# Changing an antibody Fv against an Ig-like domain-containing protein

The target is an Ig-like domain-containing protein from Osteoglossocephalai: MTVEWLRPDLTQANRLVHLYEGHKDRNEAQIKSYRGRTGLFKEELQKGNTSLKLSAVQPSDEGDYKCLIQSDGDVWVI

The starting Fv, numbered sequentially along each chain: VH: EVQLQESGTELVKPGASVKISCKASGYTSFIPEAHWVKQRPEQGLEWIGYIDLETGVIKYNEKFKVKATLTADQSSSTAYMQLNSLTSEDSAVYFCKRSPGGFAAPEYWGQGTTLTVSS VL: DIELTQSPSSLSASLGGKVTITCKASQDIGKLLGWYQHKPGKGPRLLIHYASSLRPGIPSRFRGSGSGRDYSFSISNLEGGDIATYYCLQLYEDVTFGGGTKLEIK

Predicted starting complex, target first:
């Protein structure tokens, strides 16, 4: 299961808010303003809840968010 | 299942303009991003820019900002690239890539549109 | 702009062998690097994303690694179908391809 949260409203190539892949967070390339402020509810992933946890909210966090979910080769967009 | 339909081979004269297309069919609502890539013989791949058909966001490689104009028709899931003031340096294969965005998501590539600029 | 220096520009190897291609970025790109295979008459094919993550359906004999500015890509147990040009691509600030590596199998 791969979960990817994005900011598609940004005009930059790197729009990564949070990446969960291979049973771990892979946020080395996360947009710098989000570093240390994002997470998923790991127990809820097994139940299909991919909600993004965002702490220390900043005005720049306002925008359009997109969640891409991949499981068994299929992709879902929330 | 997603399928891409690109413009066929184009033969055009120097100084003209050309508009090439990339239409997605199938379940297209999840692949709003269209990227364009240029390949000249022996020069590898160059990214031209992208357009998001859903948000209207456009970003160009500065090298191509004057040469290329990206547009789209969301209702037909078709991306367009117009190339202006054509010269022999614009002769290339141009690829379209469609994706949801992101780095882990699937991407769908066209077979390429061959453009030949000759007198 | 971020530059990607890909090495070597070409190489030749034997069936069943192993090759390694490197890609060096002009700055830290946070593993936002993919590896593409490109064959004539076809669109590019993404093999590896996020520096080391295999795409669905790509054999594990393809491998990527690296971080910061320094990345490498290898193909083990080479097959005739691996004849192609390989490119690294970064998506950190803008989008840049490496110069490519033409692989021949003798």
């Amino acid at each position: 299961m791969t979960v990817e949260w994005l900011r598609p409203d940004l005009t930059q190539a790197n729009r990564l808010v949070h990446l969960y892949e291979g049973h771990k967070d892979r946020n080395e390339a996360q947009i710098k303003s989000y570093r240390g402020r994002t997470g998923l509810f790991k127990e809820e992933l097994q139940k299909g809840n991919t909600s993004l946890k965002l702490s220390a909210v900043q005005p720049s966090d306002e925008g359009d968010y997109k969640c891409l979910i991949q499981s068994d080769g299929d992709v879902w967009v929330i | 299942e997603v399928q891409l339909q690109e413009s066929g081979t184009e033969l055009v004269k120097p100084g003209a303009s050309v508009k090439i297309s990339c239409k997605a069919s199938g379940y297209t609502s999840f692949i709003p991003e269209a990227h364009w890539v240029k390949q000249r013989p022996e020069q590898g791949l160059e990214w031209i820019g992208y357009i998001d058909l859903e948000t209207g966001v456009i970003k160009y490689n500065e090298k191509f900002k004057v040469k290329a104009t990206l547009t789209a028709d969301q209702s037909s899931s078709t991306a367009y690239m117009q190339l202006n003031s054509l010269t022999s340096e614009d002769s290339a294969v141009y690829f379209c890539k469609r994706s949801p965005g992101g780095f882990a998501a699937p991407e769908y590539w066209g077979q390429g549109t061959t453009l030949t600029v000759s007198s | 702009d971020i530059e990607l220096t890909q090495s070597p520009s070409s190489l030749s190897a034997s069936l069943g062998g192993k090759v390694t291609i490197t890609c060096k970025a002009s700055q830290d790109i946070g593993k936002l690097l993919g590896w593409y295979q490109h064959k004539p008459g076809k669109g590019p094919r993404l093999l590896i994303h996020y520096a080391s993550s295999l795409r669905p359906g790509i054999p594990s004999r393809f491998r990527g690694s690296g971080s910061g500015r320094d990345y490498s890509f290898s193909i083990s147990n080479l097959e005739g179908g691996d004849i192609a040009t390989y490119y690294c691509l970064q998506l950190y600030e803008d989008v840049t391809f490496g110069g490519g590596t033409k692989l021949e199998i003798k």

Every structure and binding effect described here is computed rather than measured.

## VH Gly102Arg, VL Tyr50Met and VL Ser53Arg

Q: What verdict would you give this candidate for binding the target?

A: Unfavourable; predicted binding falls sharply. In the parent, VH Gly102 lies near target Glu4 and Leu6, VL Tyr50 packs against target Leu19, Arg26 and Ala29, and VL Ser53 hydrogen-bonds to target Glu21 and Arg26. The candidate cannot be placed reliably, so its contacts are unknown.

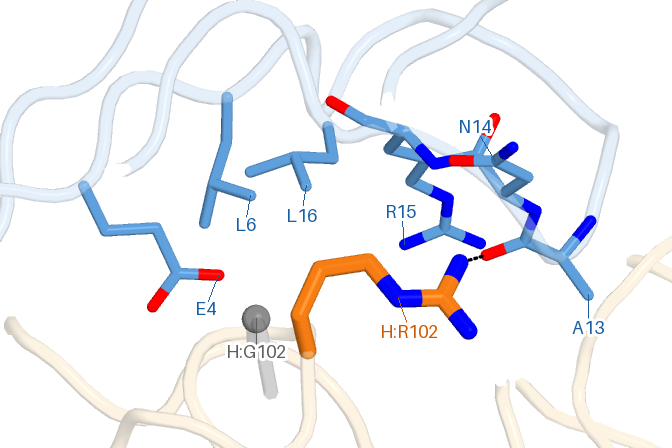
VH Gly102Arg, with the old side chain gray, the new one orange, and target residues including Glu4 and Leu6 blue. Only one of the repeated predictions is pictured each time, with dashes for its possible hydrogen bonds; a bond that most other predictions lack is treated as absent in the text.

## VH Glu54Asp, VL Gly30Ser and VL Tyr92Ser

Q: Do these changes improve or worsen binding?

A: They improve predicted binding, and this candidate becomes the parent. VL Ser30 hydrogen-bonds to target Arg35, and VL Ser92 pairs backbone to backbone with target Asn14, where the old residues only graze the surface. VH 54 makes no lasting contact either way. The new bonds may explain the gain, though no change is tested alone.

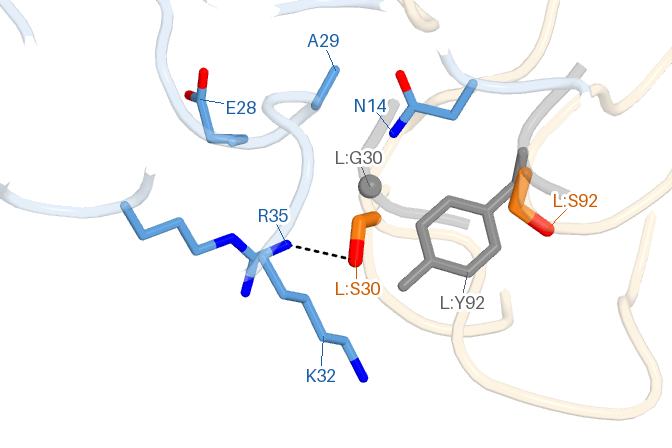
VL Tyr92Ser and VL Gly30Ser, with target Asn14, Glu28 and Arg35.

## VH Tyr50Asp, VH Ala105His and VL Tyr50Phe

Q: Does this combination weaken or strengthen the grip?

A: It greatly weakens the modelled grip. VH His105 adds hydrogen bonds to target Glu4 and Gln70, but VH Asp50 trades packing and a hydrogen bond with target Arg15 for a salt bridge. VL Phe50, lacking the hydroxyl, loses a bond to target Glu4. The additions apparently do not cover the losses.

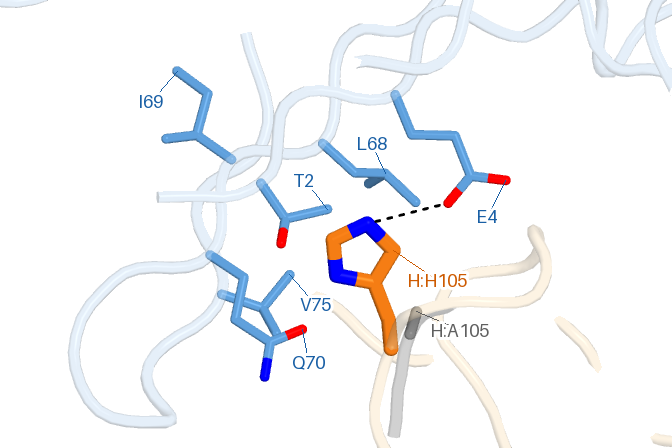
VH Ala105His, with target Thr2, Glu4, Leu68 and Gln70.

## VL Leu32Lys

Q: Is VL Leu32Lys expected to increase affinity?

A: No; a decrease is expected. Lysine rests against target Asn14 and Ala29 as leucine does, while neighbouring VL Lys31 loses its packing against target Glu28. A second positive charge here may be harder to accommodate than a nonpolar side chain.

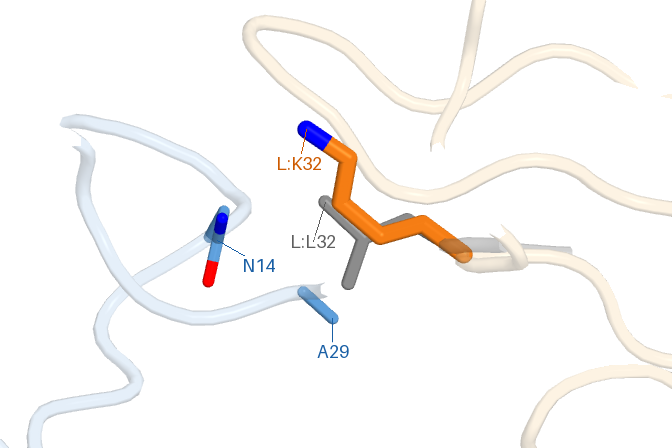
VL Leu32Lys, with target Asn14 and Ala29.

## VH Gly101Tyr, VH Gly102Ser and VL His49Tyr

Q: Gain, loss or no change from this set?

A: A large predicted loss. Where the glycines make little contact, VH Tyr101 meets target Leu6, Pro8 and Arg15, and VH Ser102 bonds to target Glu4. VL Tyr49 keeps the bond to target Glu21. However, VH Phe30 and VH Val57 lose their packing, suggesting that a bulkier CDR-H3 loop displaces its neighbours.

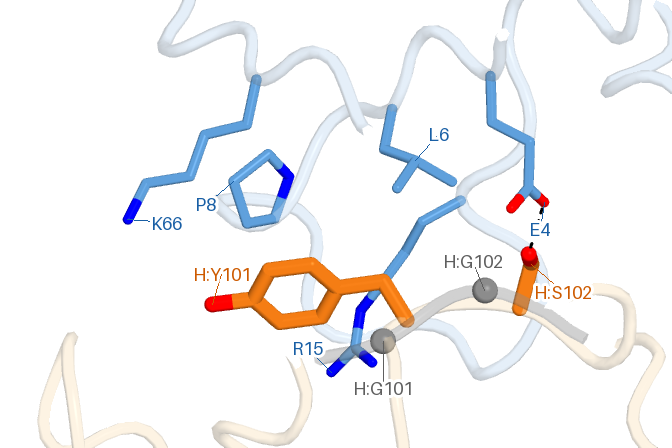
VH Gly101Tyr and VH Gly102Ser, with target Glu4, Leu6, Pro8 and Arg15.

## VH Tyr50Trp, VH Ala104Arg and VL Lys31Asn

Q: How do these changes affect the thermodynamic favourability of binding?

A: It goes down steeply in the prediction. VH Trp50 still packs against target Arg15 but lacks tyrosine's hydrogen bond. VH Arg104 contacts target Glu4 but gives up a backbone bond to target Gln70, and VL Asn31 loses the salt bridge to target Glu28. Any of these polar losses could contribute.

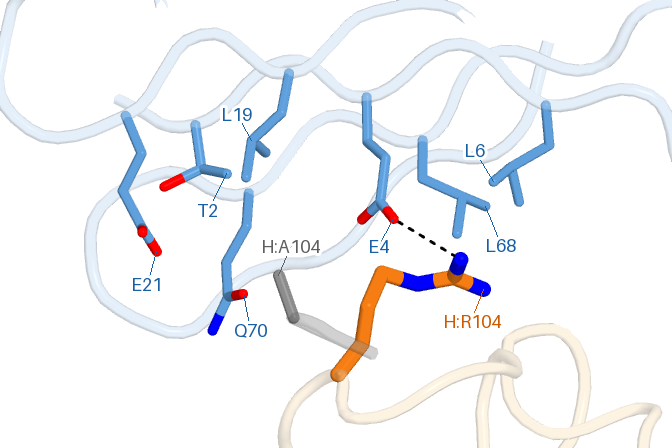
VH Ala104Arg, with target Glu4, Leu6 and Gln70.

## VH Gly101Arg

Q: What is the verdict on VH Gly101Arg?

A: Unfavourable; predicted binding drops a long way. Glycine only brushes target Leu6 and Leu68, yet with arginine no dependable complex emerges. The loop probably needs glycine's small size or backbone freedom.

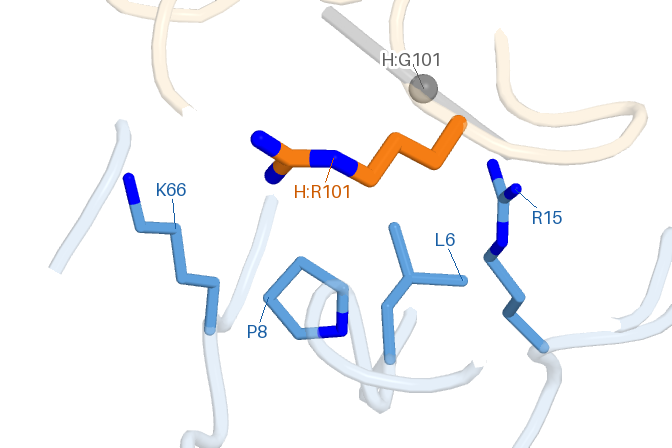
VH Gly101Arg, with target Leu6, Pro8, Arg15 and Lys66.

## VH Val57Ala, VH Gly101Phe and VL Asp94Lys

Q: Can you tell me whether this trio improves or worsens binding?

A: It worsens predicted binding greatly. VH Phe101 reaches target Leu6, Pro8 and Arg15, but the Fv shifts, and VH Glu33 and VH Tyr50 lose their bonds to that arginine. VH Ala57 gives up packing against target Asp9 and Thr11, and VL Lys94 finds no stable partner. Bulk at VH 101 is again a suspect.

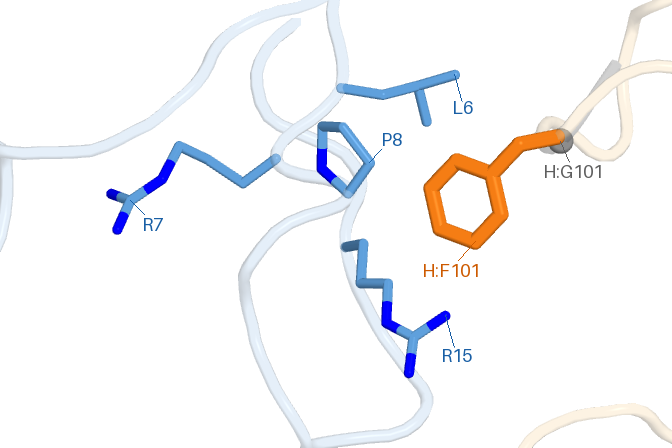
VH Gly101Phe, with target Leu6, Pro8 and Arg15.

## VH Phe30Leu, VH Ala105Gly and VL Leu91Met

Q: Is the grip weaker or stronger with these changes?

A: Stronger, as modelled, and all three pass into the new parent. VH Gly105 forms a backbone hydrogen bond to target Glu4, perhaps because removing the methyl allows a closer approach, although neighbouring backbone bonds are lost. Packing at VH 30 moves from target Val77 to Val75, and VL 91 stays in slight contact. The credit cannot be divided.

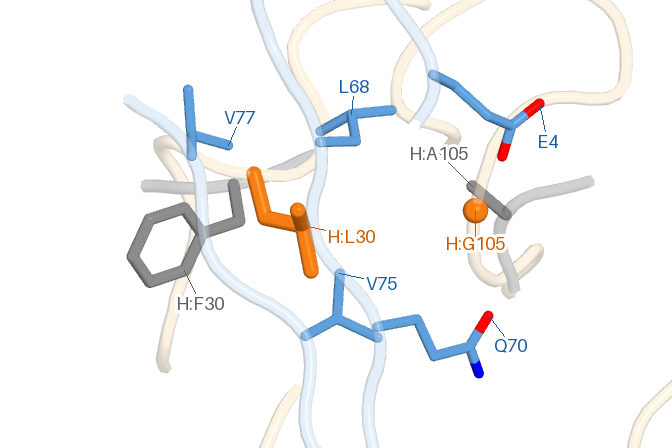
VH Phe30Leu and VH Ala105Gly, with target Glu4, Val75 and Val77.

## VL Tyr50Ser

Q: Should we expect higher affinity from VL Tyr50Ser?

A: No; a large decrease is expected. Tyrosine bonds to target Glu4 and covers target Leu16, Leu19 and Ala29, whereas serine scarcely reaches that alanine. Serine keeps a hydroxyl, but the ring seems necessary to position it and cover the nonpolar patch.

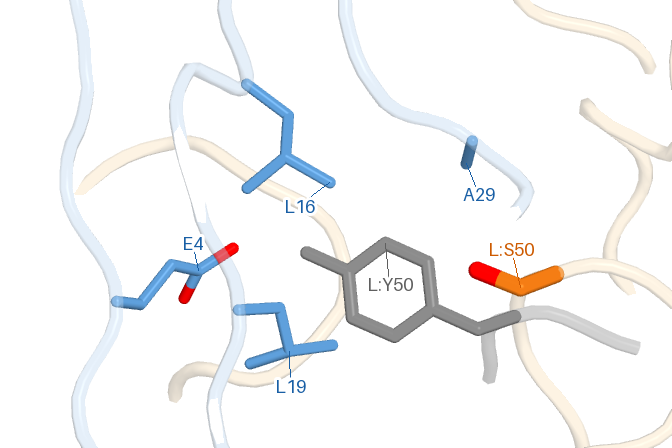
VL Tyr50Ser, with target Glu4, Leu16, Leu19 and Ala29.

## VL Ser30Leu

Q: Gain, loss or no change from VL Ser30Leu?

A: A predicted loss. In this parent, serine only skims target Glu28, Ala29, Lys32 and Arg35, and leucine does likewise. Elsewhere, VH Tyr27 loses its packing against target Trp76. The local contacts explain little, though leucine may suit such charged surroundings poorly.

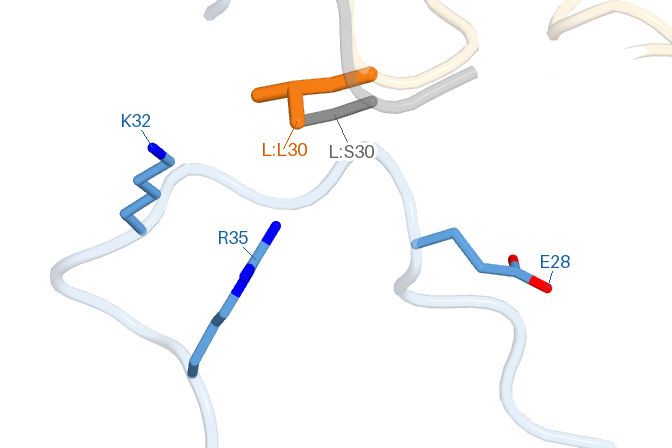
VL Ser30Leu, with target Glu28, Lys32 and Arg35.

## VH Gly105Arg, VL Ser53Tyr and VL Ser92Asp

Q: What happens to the favourability of binding in this candidate?

A: It is computed to fall steeply. VH Arg105 exchanges the backbone bond to target Glu4 for a salt bridge to target Glu21, and VL Asp92 adds a backbone bond to target Ala13. VL Tyr53 gains packing but loses serine's bonds to target Glu21 and Arg26. VH Pro100 also loses its bond to target Lys66, so crowding may outweigh the gains.

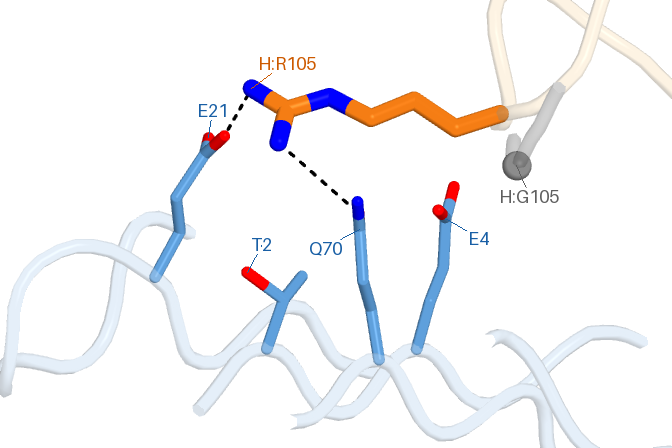
VH Gly105Arg, with target Glu4, Glu21 and Gln70.

## VH Glu33Trp

Q: How would you judge VH Glu33Trp for binding?

A: Unfavourable; predicted binding is far lower. Tryptophan lies against target Ala13 and Arg15 but cannot replace glutamate's salt bridge to the arginine, and VH Tyr50 loses its hold on it too. Charge pairing appears to matter more here than added surface.

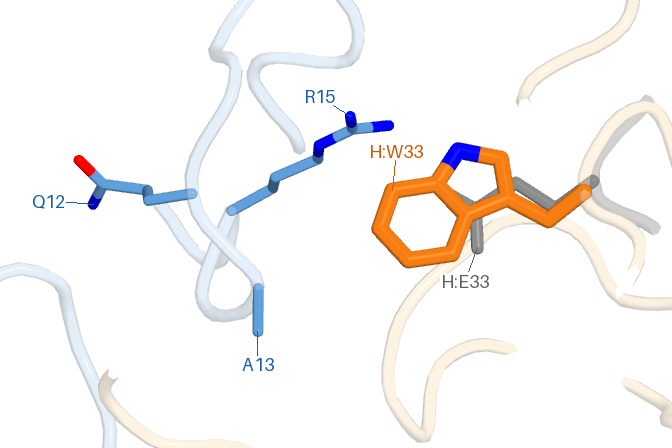
VH Glu33Trp, with target Gln12, Ala13 and Arg15.

## VL Arg55Gln

Q: Does VL Arg55Gln improve or worsen binding?

A: It improves predicted binding and is carried forward. Neither residue contacts the target consistently, so direct contacts do not explain the gain. Packing rearranges elsewhere, with VH Lys59 meeting target Gln12 and Ala13 and VH Tyr27 leaving target Trp76, which suggests an indirect effect.

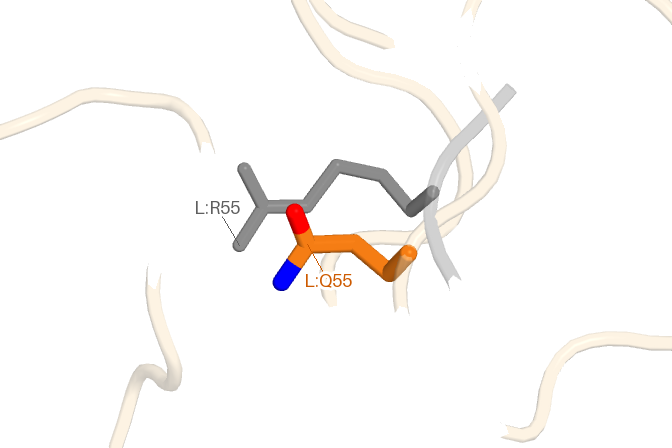
VL Arg55Gln, with no target residue near enough to draw.

## VH Phe103Leu

Q: Does VH Phe103Leu weaken or strengthen the grip?

A: It weakens the predicted grip. The backbone bond to target Glu4 survives, but VL Tyr50 loses a backbone bond with target Arg26. The phenylalanine ring may help to hold the surrounding loops in place.

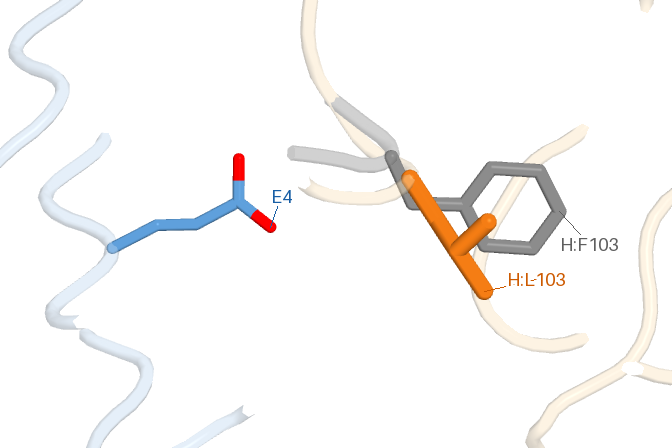
VH Phe103Leu, with target Glu4.

## VH Phe103Val, VL Leu32Met and VL Ser52Glu

Q: Are these changes expected to increase affinity?

A: No; a decrease is expected. VH Val103 and VL Met32 keep their predecessors' contacts, and VL Glu52 gains a salt bridge to target Arg26, but VL Tyr50 lets go of target Glu4. This fits a supporting role for VH Phe103 without isolating it.

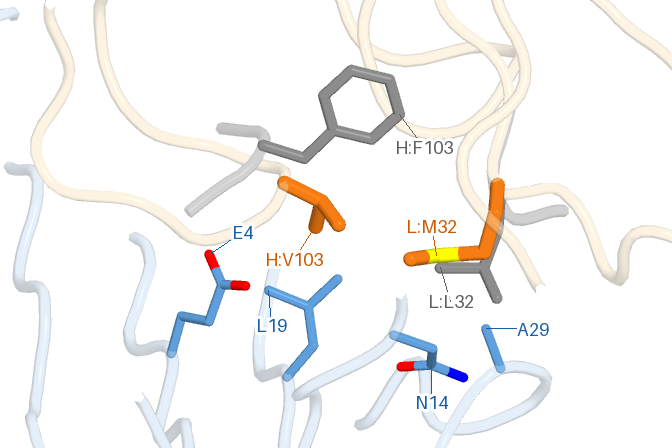
VL Leu32Met and VH Phe103Val, with target Glu4, Asn14 and Ala29.

## VH Leu30Phe, VL Met91Ala and VL Ser92Tyr

Q: Gain, loss or no change from this combination?

A: A predicted loss. Restoring VL Tyr92 removes the backbone pairing with target Asn14, and restoring VH Phe30 moves packing from target Val77 to Val75. VL Ala91, like methionine, makes only glancing contact. The missing backbone bond is one plausible cause.

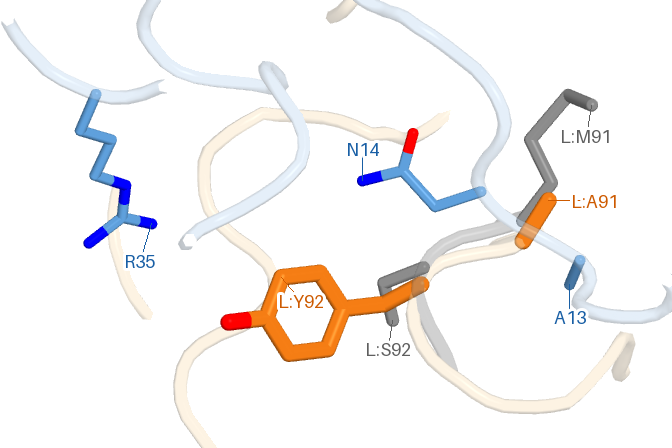
VL Ser92Tyr and VL Met91Ala, with target Ala13, Asn14 and Arg35.

## The resulting design

The best design is the VL Arg55Gln candidate, which also carries VH Phe30Leu, Glu54Asp and Ala105Gly, and VL Gly30Ser, Leu91Met and Tyr92Ser. It is predicted to bind far better than the starting Fv, through a confidently modelled interface.

Its sequence: VH: EVQLQESGTELVKPGASVKISCKASGYTSLIPEAHWVKQRPEQGLEWIGYIDLDTGVIKYNEKFKVKATLTADQSSSTAYMQLNSLTSEDSAVYFCKRSPGGFAGPEYWGQGTTLTVSS VL: DIELTQSPSSLSASLGGKVTITCKASQDISKLLGWYQHKPGKGPRLLIHYASSLQPGIPSRFRGSGSGRDYSFSISNLEGGDIATYYCLQMSEDVTFGGGTKLEIK

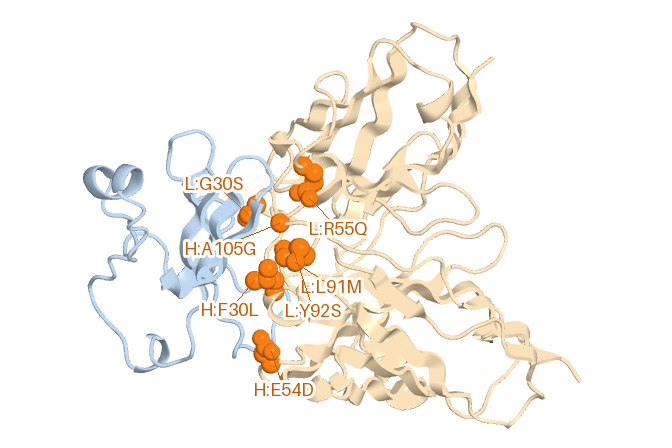
The final complex, with the target pale blue, the binder pale orange and side chains that differ from the start as orange spheres.

## What this target wants from a binder

The predictions favour an acid at VH 33 and tyrosine at VH 50 to hold target Arg15, and tyrosine at VL 50 to bond with target Glu4 while covering target Leu16, Leu19 and Ala29. Around these, the favoured design pairs VL Lys31 with target Glu28 and sets nonpolar VL Leu32 against target Asn14 and Ala29. It keeps serine at VL 53, bonded to target Glu21 and Arg26, and at VL 92, whose backbone meets target Asn14.

CDR-H3 bonds to target Glu4 and Lys66 through its backbone, and the predictions prefer small residues at VH 101, 102, 104 and 105, with phenylalanine at VH 103. Of these, only VH 101 and 103 are tested alone.

They argue against adding bulk at those small positions, removing the VH Glu33 charge or the VL Tyr50 ring, and placing lysine at VL 32 or leucine at VL 30. Extra contacts often accompany worse predicted binding when established ones are lost.